# Designing a nanobody against gas vesicle protein C

The target is gas vesicle protein C from Microcystis.

Target sequence: MPNEFVPSDAELQHHINQLEAKAAAHQAEANKYSEMAKGASDQERKALIEKAKQEYRDAQNCRSQANDLRKLLKQRQDQQRQKFSEATKEVMKAREEVNRQKNDGTKERLKSEKDHQVQSILKDKKEREEAARQKTLEEQRQKQMQEVARNAASLSQQPMTQLPSNQRTQG

Starting nanobody, numbered sequentially like the target: QVQLQESGGGLVQAGGSLRLSCAASGSTNSIFAMGWYRQAPGKQRELVAVIRSSGTKYADSVKGRFTISRDNAKNTVYLQMDSLRPEDTAVYYCNARVFLNVGLSYWGQGTQVTVSS

The two are predicted to dock like this:
Amino acid sequence: MPNEFVPSDAELQHHINQLEAKAAAHQAEANKYSEMAKGASDQERKALIEKAKQEYRDAQNCRSQANDLRKLLKQRQDQQRQKFSEATKEVMKAREEVNRQKNDGTKERLKSEKDHQVQSILKDKKEREEAARQKTLEEQRQKQMQEVARNAASLSQQPMTQLPSNQRTQG
Amino acid sequence: QVQLQESGGGLVQAGGSLRLSCAASGSTNSIFAMGWYRQAPGKQRELVAVIRSSGTKYADSVKGRFTISRDNAKNTVYLQMDSLRPEDTAVYYCNARVFLNVGLSYWGQGTQVTVSS
Repeated sequence: MPNEFVPSDAELQHHINQLEAKAAAHQAEANKYSEMAKGASDQERKALIEKAKQEYRDAQNCRSQANDLRKLLKQRQDQQRQKFSEATKEVMKAREEVNRQKNDGTKERLKSEKDHQVQSILKDKKEREEAARQKTLEEQRQKQMQEVARNAASLSQQPMTQLPSNQRTQG
Repeated sequence: QVQLQESGGGLVQAGGSLRLSCAASGSTNSIFAMGWYRQAPGKQRELVAVIRSSGTKYADSVKGRFTISRDNAKNTVYLQMDSLRPEDTAVYYCNARVFLNVGLSYWGQGTQVTVSS
């Protein structure tokens, strides 16, 4: 079950996208104030420059937060890949132990070249199936990430009743 | 940093209602979940309700009687408590969970709810 104490990968990606949108909005405001300052009187220019500076700081704050969340998301994805790889190794070790025990139980019949060939073929097939499964899971994960990004882009274009910038969960 | 301010607690007769509020301030964009916990004297703090983008969740003991909701514009979460019972008497704490430092949460100071028979 999803851990109630942590955000989902989808929630993280959505929040990153919202922060980038806020950063872009603040950057646009900073640029606007900077252009206005070029044509302003000396007394107006100072105030406009301070507004531009504040908007720039707000943009950089949003970017810094988005970057921190990207690091967190990458760490979680790396840890999940590590756990999956370790679980796969344990399954492969267990299957190899079962096969070895079968071979030990038939060592008096070890001269059967046909039986030896069958075991080799089954091992090769199992390895190919496991590699294909891992490849498929990775492709599905990448497609899921792309769909989340598309949904986040669509949501940021019309953010009215969609996910808020601050989300709530229970611990 | 997130700061949480609860309000709306008090004394009420059994069968009555109260509405708790929790206003979040500070780095509120960092919050992915908000909720309510309660702690009666001599007992462990227990979950009451939580709200996040994926929906709401309630403790079995309060389902159908309590409703959690949020006002995103005000960064405020509410707990509407109806059909109150003496066993609902507790200090109610607001909780917020944040995107960064996974597992980290912020707590309010708590608000006392006392339900007299």

Every structure and outcome here comes from computing and comparing predicted complexes, not from measurement.

## Around target E4 and F5

Problem: Binder S53 hydrogen-bonds to target E11, R97 rests against target F5, and G103 has no steady contact. Following S53G, R97M and G103I, how does binding compare with the starting design, our reference?

Solution: It is predicted to bind worse. No reliable pose emerges, so the three effects cannot be separated.

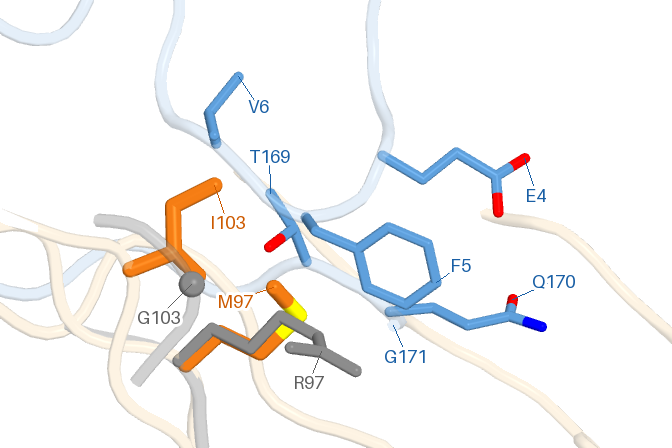
R97M and G103I on the reference pose near target E4, F5 and V6, with old side chains gray, new ones orange and target residues blue. Each close-up shows one of several predicted models, with close polar atoms joined by dashes; the text follows the consensus of the predictions, so the two can differ.

Problem: Binder K57 forms a salt bridge with target E4, while A33 and G103 lack steady contacts. Is combining A33R, K57N and G103N neutral for binding?

Solution: No, it is predicted to be beneficial, and this mutant becomes the reference. R33 takes over the bridge to target E4 and touches F5, while N57 and N103 have no steady partners. The pose shifts, binder N29 reaches target L19, and binder S54 replaces S53 in bonding to target E11. Any of these might contribute.

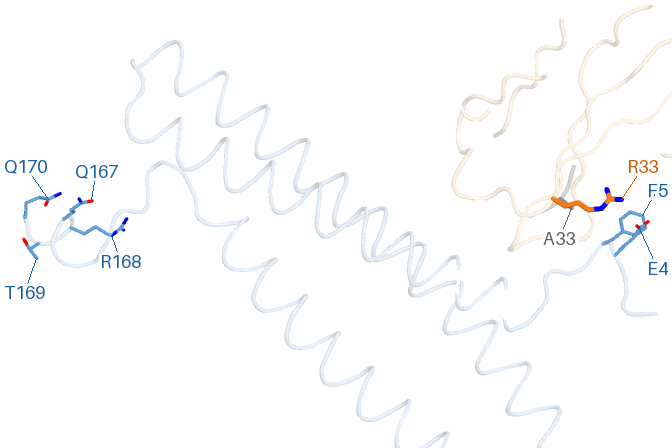
A33R beside target E4 and F5.

Problem: Binder R97 lies against target F5. Is R97P predicted to improve on the reference?

Solution: No, it is a large step backward, with no dependable pose. Proline removes the long side chain and restricts the backbone, which may distort CDR3.

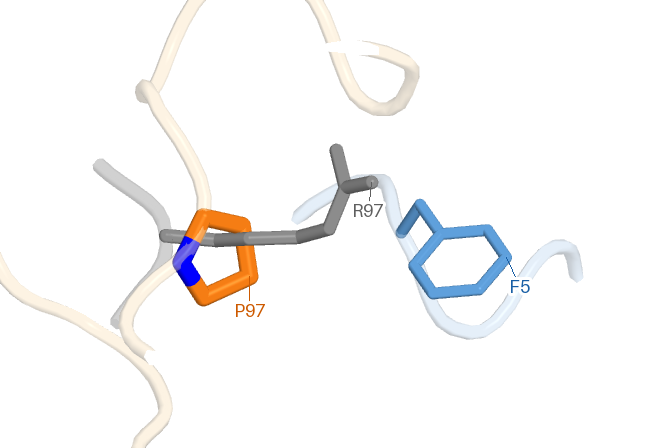
R97P on the reference pose beside target F5.

Problem: Binder R33 pairs with target E4 and touches F5. Following R33I, how does binding compare with the reference?

Solution: It is predicted to bind better and becomes the reference. I33 has no steady contact, but the pose shifts so that binder F32 meets target E11, N57 meets target M1, and V102 meets target F5. The salt bridge appears dispensable, and a compact hydrophobic residue may let neighbouring loops settle closer.

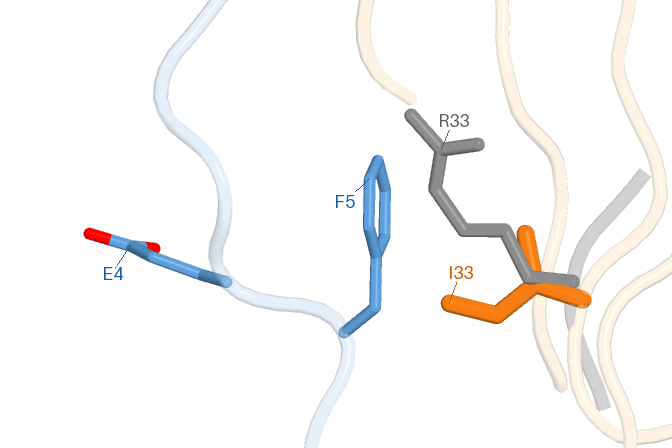
R33I near target E4 and F5.

## Target P7, E11 and their neighbours

Problem: Binder F99 sits among target P7, L12, H15 and L69. Is F99L a neutral change?

Solution: No, it is predicted to be detrimental. In a different pose, leucine keeps the other partners but loses target L12, perhaps filling this largely nonpolar patch less well in this design.

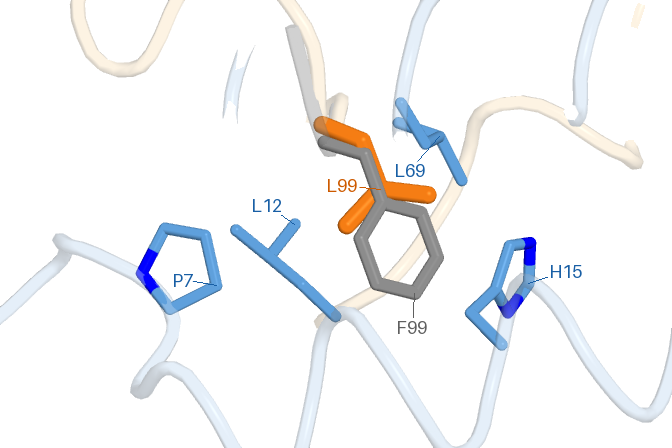
F99L among target P7, L12, H15 and L69, with the old binder laid onto the new pose.

Problem: Binder R52 hydrogen-bonds to the backbone of target E4 and V6 and forms a salt bridge with E11. Is R52Y expected to be an improvement?

Solution: No, it is a major setback, without a reliable pose. Tyrosine probably cannot replace arginine's positive charge and multiple hydrogen-bond donors.

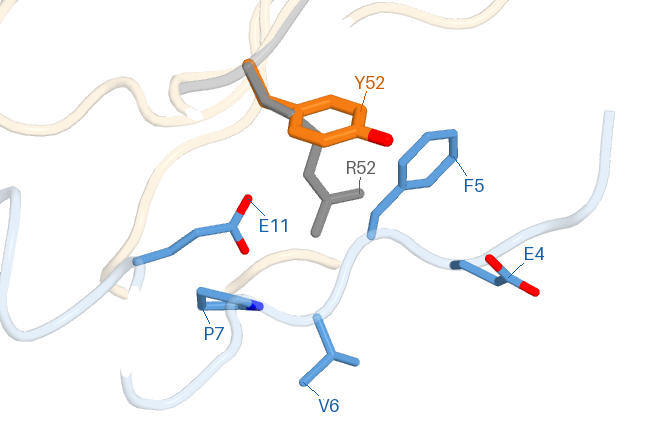
R52Y on the reference pose near target E4, V6 and E11.

Problem: Binder T28, in CDR1, has no steady target contact. How does binding compare after T28N?

Solution: It is predicted to be far worse, and the binder cannot be placed with confidence. The contacts do not explain why.

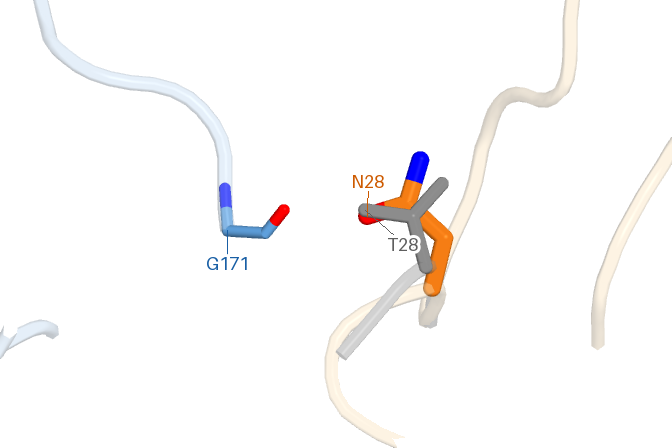
T28N on the reference pose near target G171.

Problem: Binder S54 hydrogen-bonds to target E11, R97 touches target F5, and V102 touches target F5 and V6. Are S54H, R97E and V102W together neutral?

Solution: No, they are predicted to be highly detrimental, leaving no trustworthy pose. Added bulk or the charge reversal near an acidic stretch of target could be responsible.

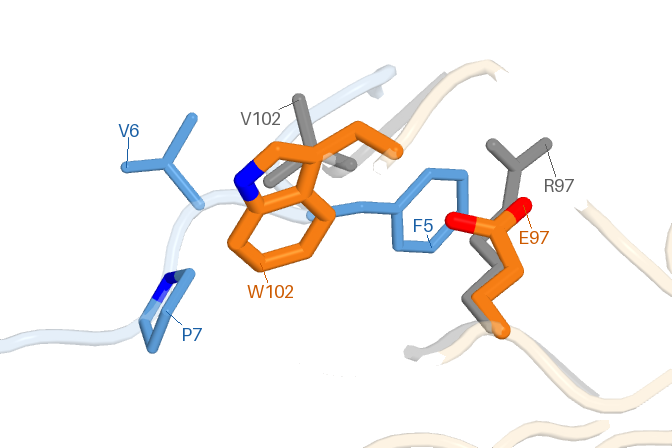
V102W and R97E on the reference pose near target F5, V6 and P7.

Problem: Binder R97 leans on target F5. Is R97M alone predicted to improve on the reference?

Solution: No, it is a large step backward. Methionine still touches target F5, but the pose differs, suggesting that arginine supplies something beyond nonpolar contact.

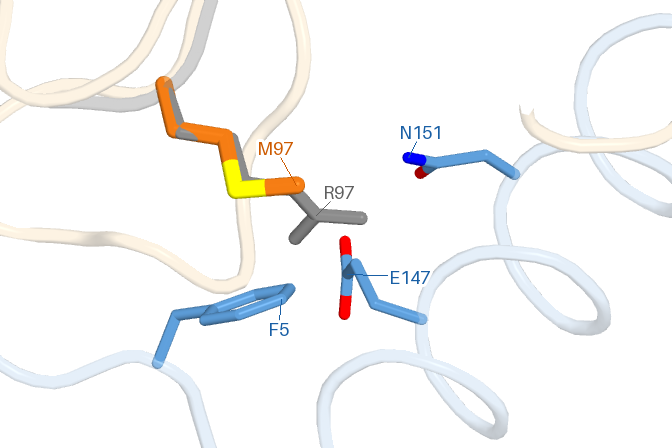
R97M near target F5, E147 and N151, with the old binder laid onto the new pose.

## The helices carrying target H15 and L69

Problem: Binder T28 lacks a steady partner, S54 bonds to target E11, and L100 lies against target D68, L69 and L72. Following T28H, S54T and L100G, how does the mutant compare?

Solution: It is predicted to bind far worse, with no dependable pose. Losing leucine's hydrophobic surface is a plausible cause, though either accompanying substitution could matter.

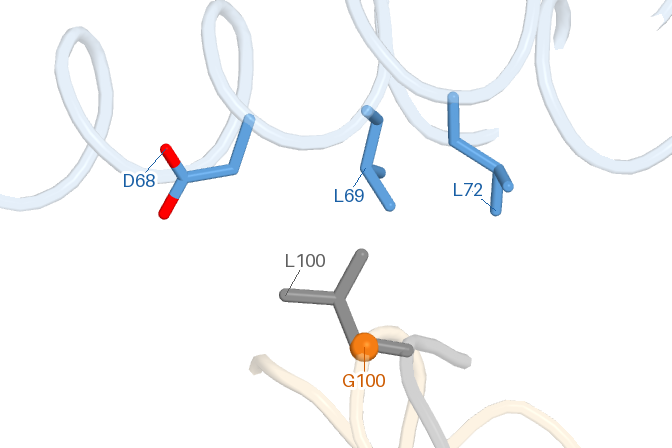
L100G on the reference pose beside target D68, L69 and L72.

Problem: Binder S30 grazes target Q65, F99 contacts target P7, L12, H15 and L69, and N103 has no steady contact. Is combining S30L, F99L and N103Q neutral?

Solution: No, it is predicted to be beneficial, and all three enter the reference. In a shifted pose, L30 lies against target Q65 and L69, and binder N29 gains a hydrogen bond to Q65. L99 loses target L12, binder N57 leaves target M1, and Q103 has no steady partner. Since F99L alone hurt, the added hydrophobic contact from L30 is a plausible explanation, but no mutant isolates it.

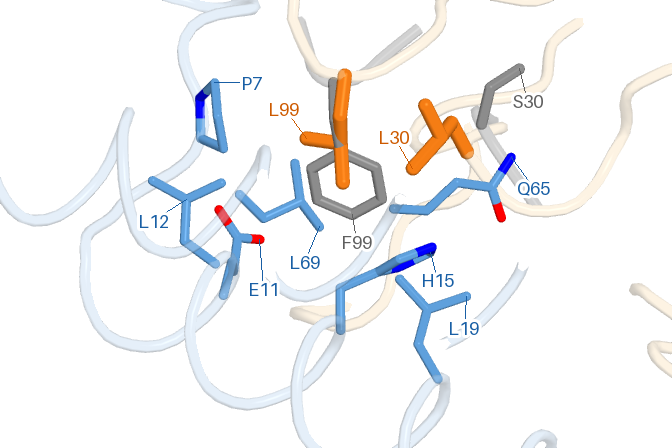
F99L and S30L near target P7, L12, H15, Q65 and L69.

Problem: Binder N29 hydrogen-bonds to target H15, K22 and Q65, R97 touches target F5, and L99 contacts target P7, H15 and L69. Are N29L, R97N and L99D together a predicted improvement?

Solution: No, they are far worse, and no reliable pose emerges. Lost side-chain hydrogen bonds, a shorter residue at 97 and a charge in a nonpolar patch could all contribute.

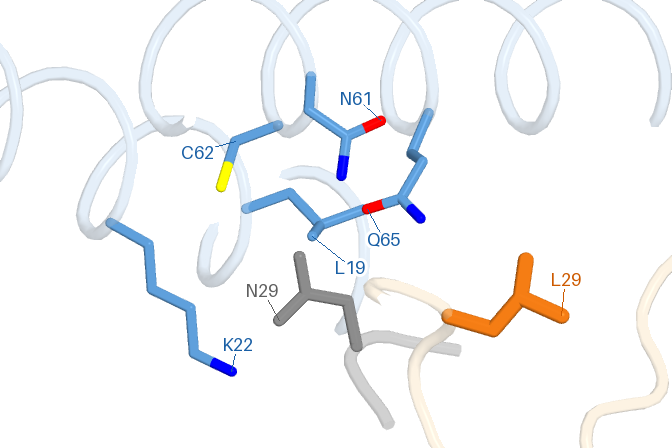
N29L on the reference pose near target L19, K22 and Q65.

Problem: Binder L99 nestles against target P7, H15 and L69. Following L99Y, how does binding compare with the reference?

Solution: It is predicted to be far worse. Tyrosine adds target L12 and binder F32 gains target F5, but binder N29 and L30 lose their packing against target Q65 and L69, respectively. The larger, hydroxyl-bearing ring may crowd CDR1.

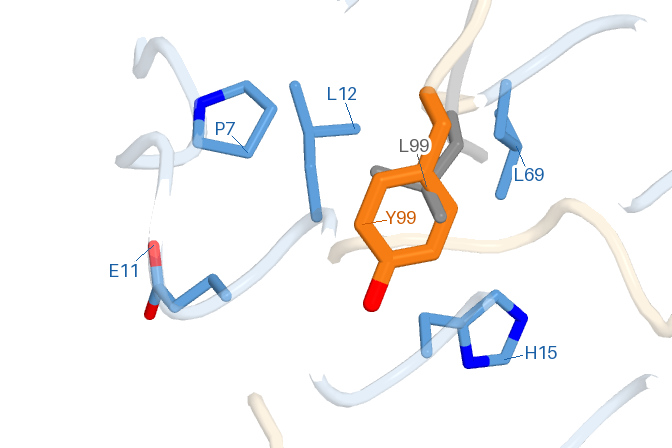
L99Y among target P7, L12, H15 and L69.

Problem: Binder S54 bonds to target E11, L99 touches target P7, H15 and L69, and L100 covers target D68, L69 and L72. Are S54R, L99Y and L100Q together neutral?

Solution: No, they are predicted to be detrimental. R54 forms a salt bridge with target E11 and Y99 adds target L12, but Q100 only brushes target L69 and L72. As the pose shifts, binder R52 loses its bond to target V6. The setback is smaller than with L99Y alone, so the other substitutions may partly compensate.

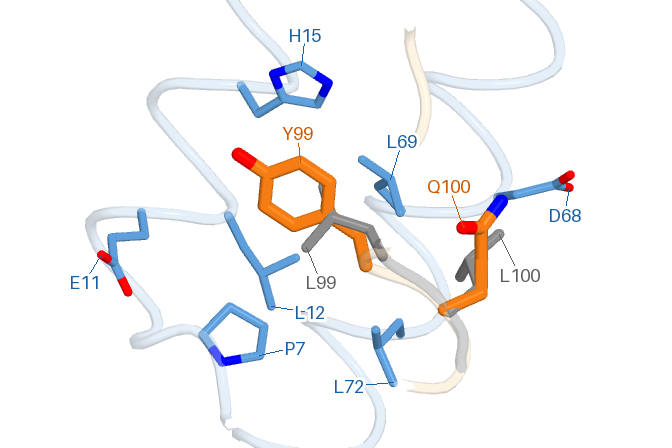
L99Y and L100Q near target L12, H15, D68, L69 and L72.

## The CDR3 loop and its surroundings

Problem: Binder R52 bonds to target E4, V6 and E11, L100 contacts target D68, L69 and L72, and V102 grazes target F5 and P7. Are R52L, L100F and V102A together expected to improve on the reference?

Solution: No, they are a step backward. In a different pose, L52 touches target F5 and E11, while F100 and A102 have no steady contacts. Losing both the polar bonds and the helix contact probably outweighs the new packing.

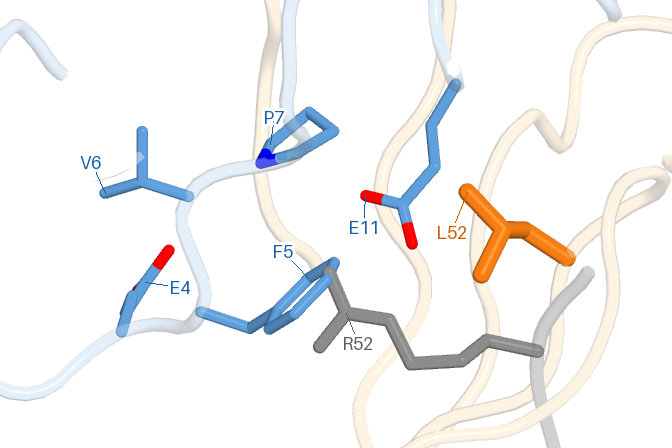
R52L near target E4, F5, V6 and E11.

Problem: Binder R97 rests on target F5. How does binding compare after R97V?

Solution: It is predicted to be far worse. Valine keeps target F5, which binder Q103 now also engages. However, the pose shifts, binder N29 loses its backbone hydrogen bond to target H15, and both N29 and L30 lose packing against target Q65. Arginine may help hold an orientation that suits CDR1.

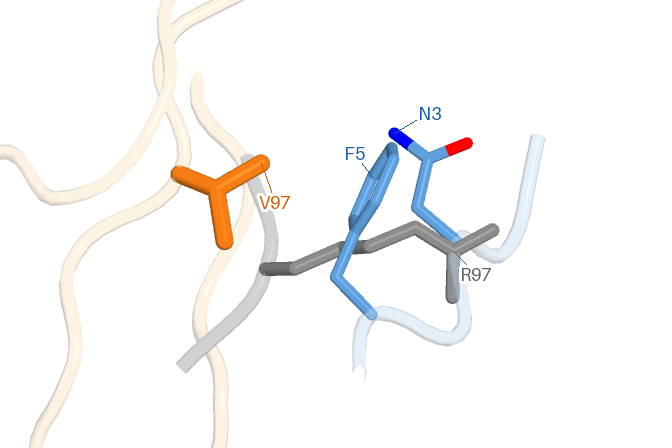
R97V beside target N3 and F5.

Problem: Binder L100 lies across target D68, L69 and L72. Is L100R neutral for binding?

Solution: No, it is predicted to be detrimental. Arginine finds no steady partner, even in acidic target D68. Binder F32 gains target F5 and H15, but N29 loses its backbone bond to H15. The two target leucines probably favor a compact hydrophobic neighbour.

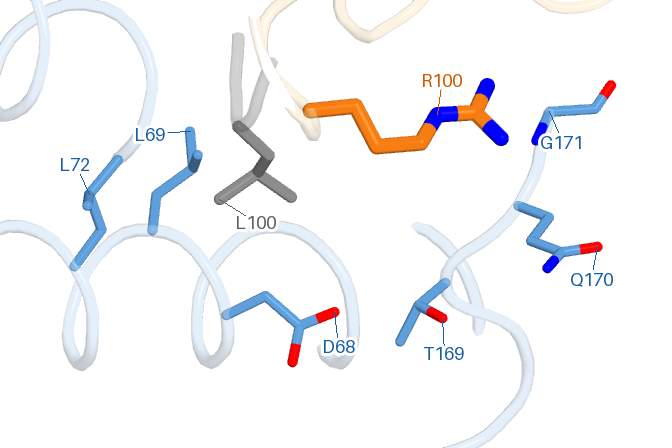
L100R near target D68, L69 and L72.

Problem: Binder S105 makes no steady target contact. Is S105A predicted to improve on the reference?

Solution: Yes, it is an improvement and is kept. Alanine makes no steady contact either, so the contacts do not explain the gain.

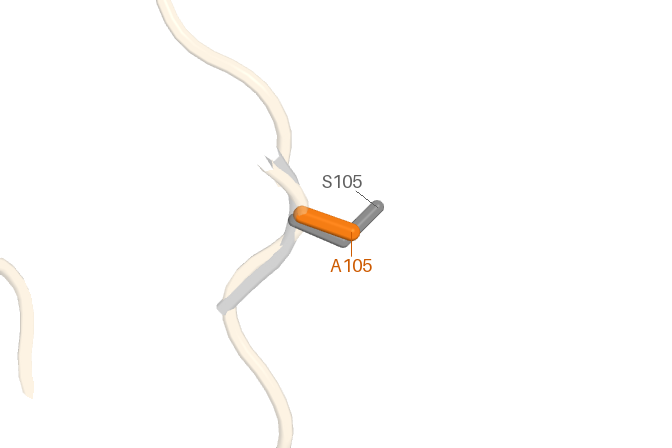
S105A with the old binder laid onto the new pose and no target residue close enough to draw.

## What this target wants from a binder

The S105A mutant is the best design overall, with a confidently modelled interface and far better predicted binding than the start. It carries S30L, A33I, K57N, F99L, G103Q and S105A.

Final sequence: QVQLQESGGGLVQAGGSLRLSCAASGSTNLIFIMGWYRQAPGKQRELVAVIRSSGTNYADSVKGRFTISRDNAKNTVYLQMDSLRPEDTAVYYCNARVLLNVQLAYWGQGTQVTVSS

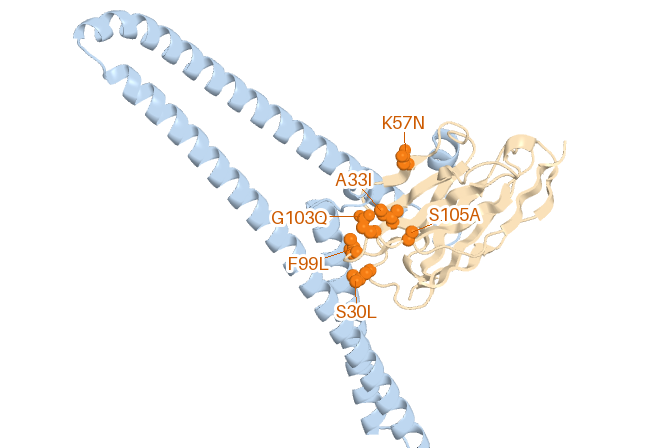
The final complex, with the target pale blue, the binder pale orange and side chains that differ from the start as orange spheres.

The predictions favor two binder arginines. R52 links the backbone of target E4 and V6 to the charge of E11, which binder S54 also hydrogen-bonds. R97 lies against target F5, joined in the final design by hydrophobic I33 and V102. Every mutant replacing either arginine fares worse.

Along the helices, the predictions favor polar N29 for hydrogen bonds to target H15, K22 and Q65, with binder leucines 30, 99 and 100 around target L69. L99 also reaches target P7, L12 and H15 in the final design, but its value depends on context, since F99L alone is unfavorable.

They argue against tyrosine at binder position 99, arginine at 100 and asparagine at 28. They also caution against gaining a local contact at the cost of CDR1's hold on the helices.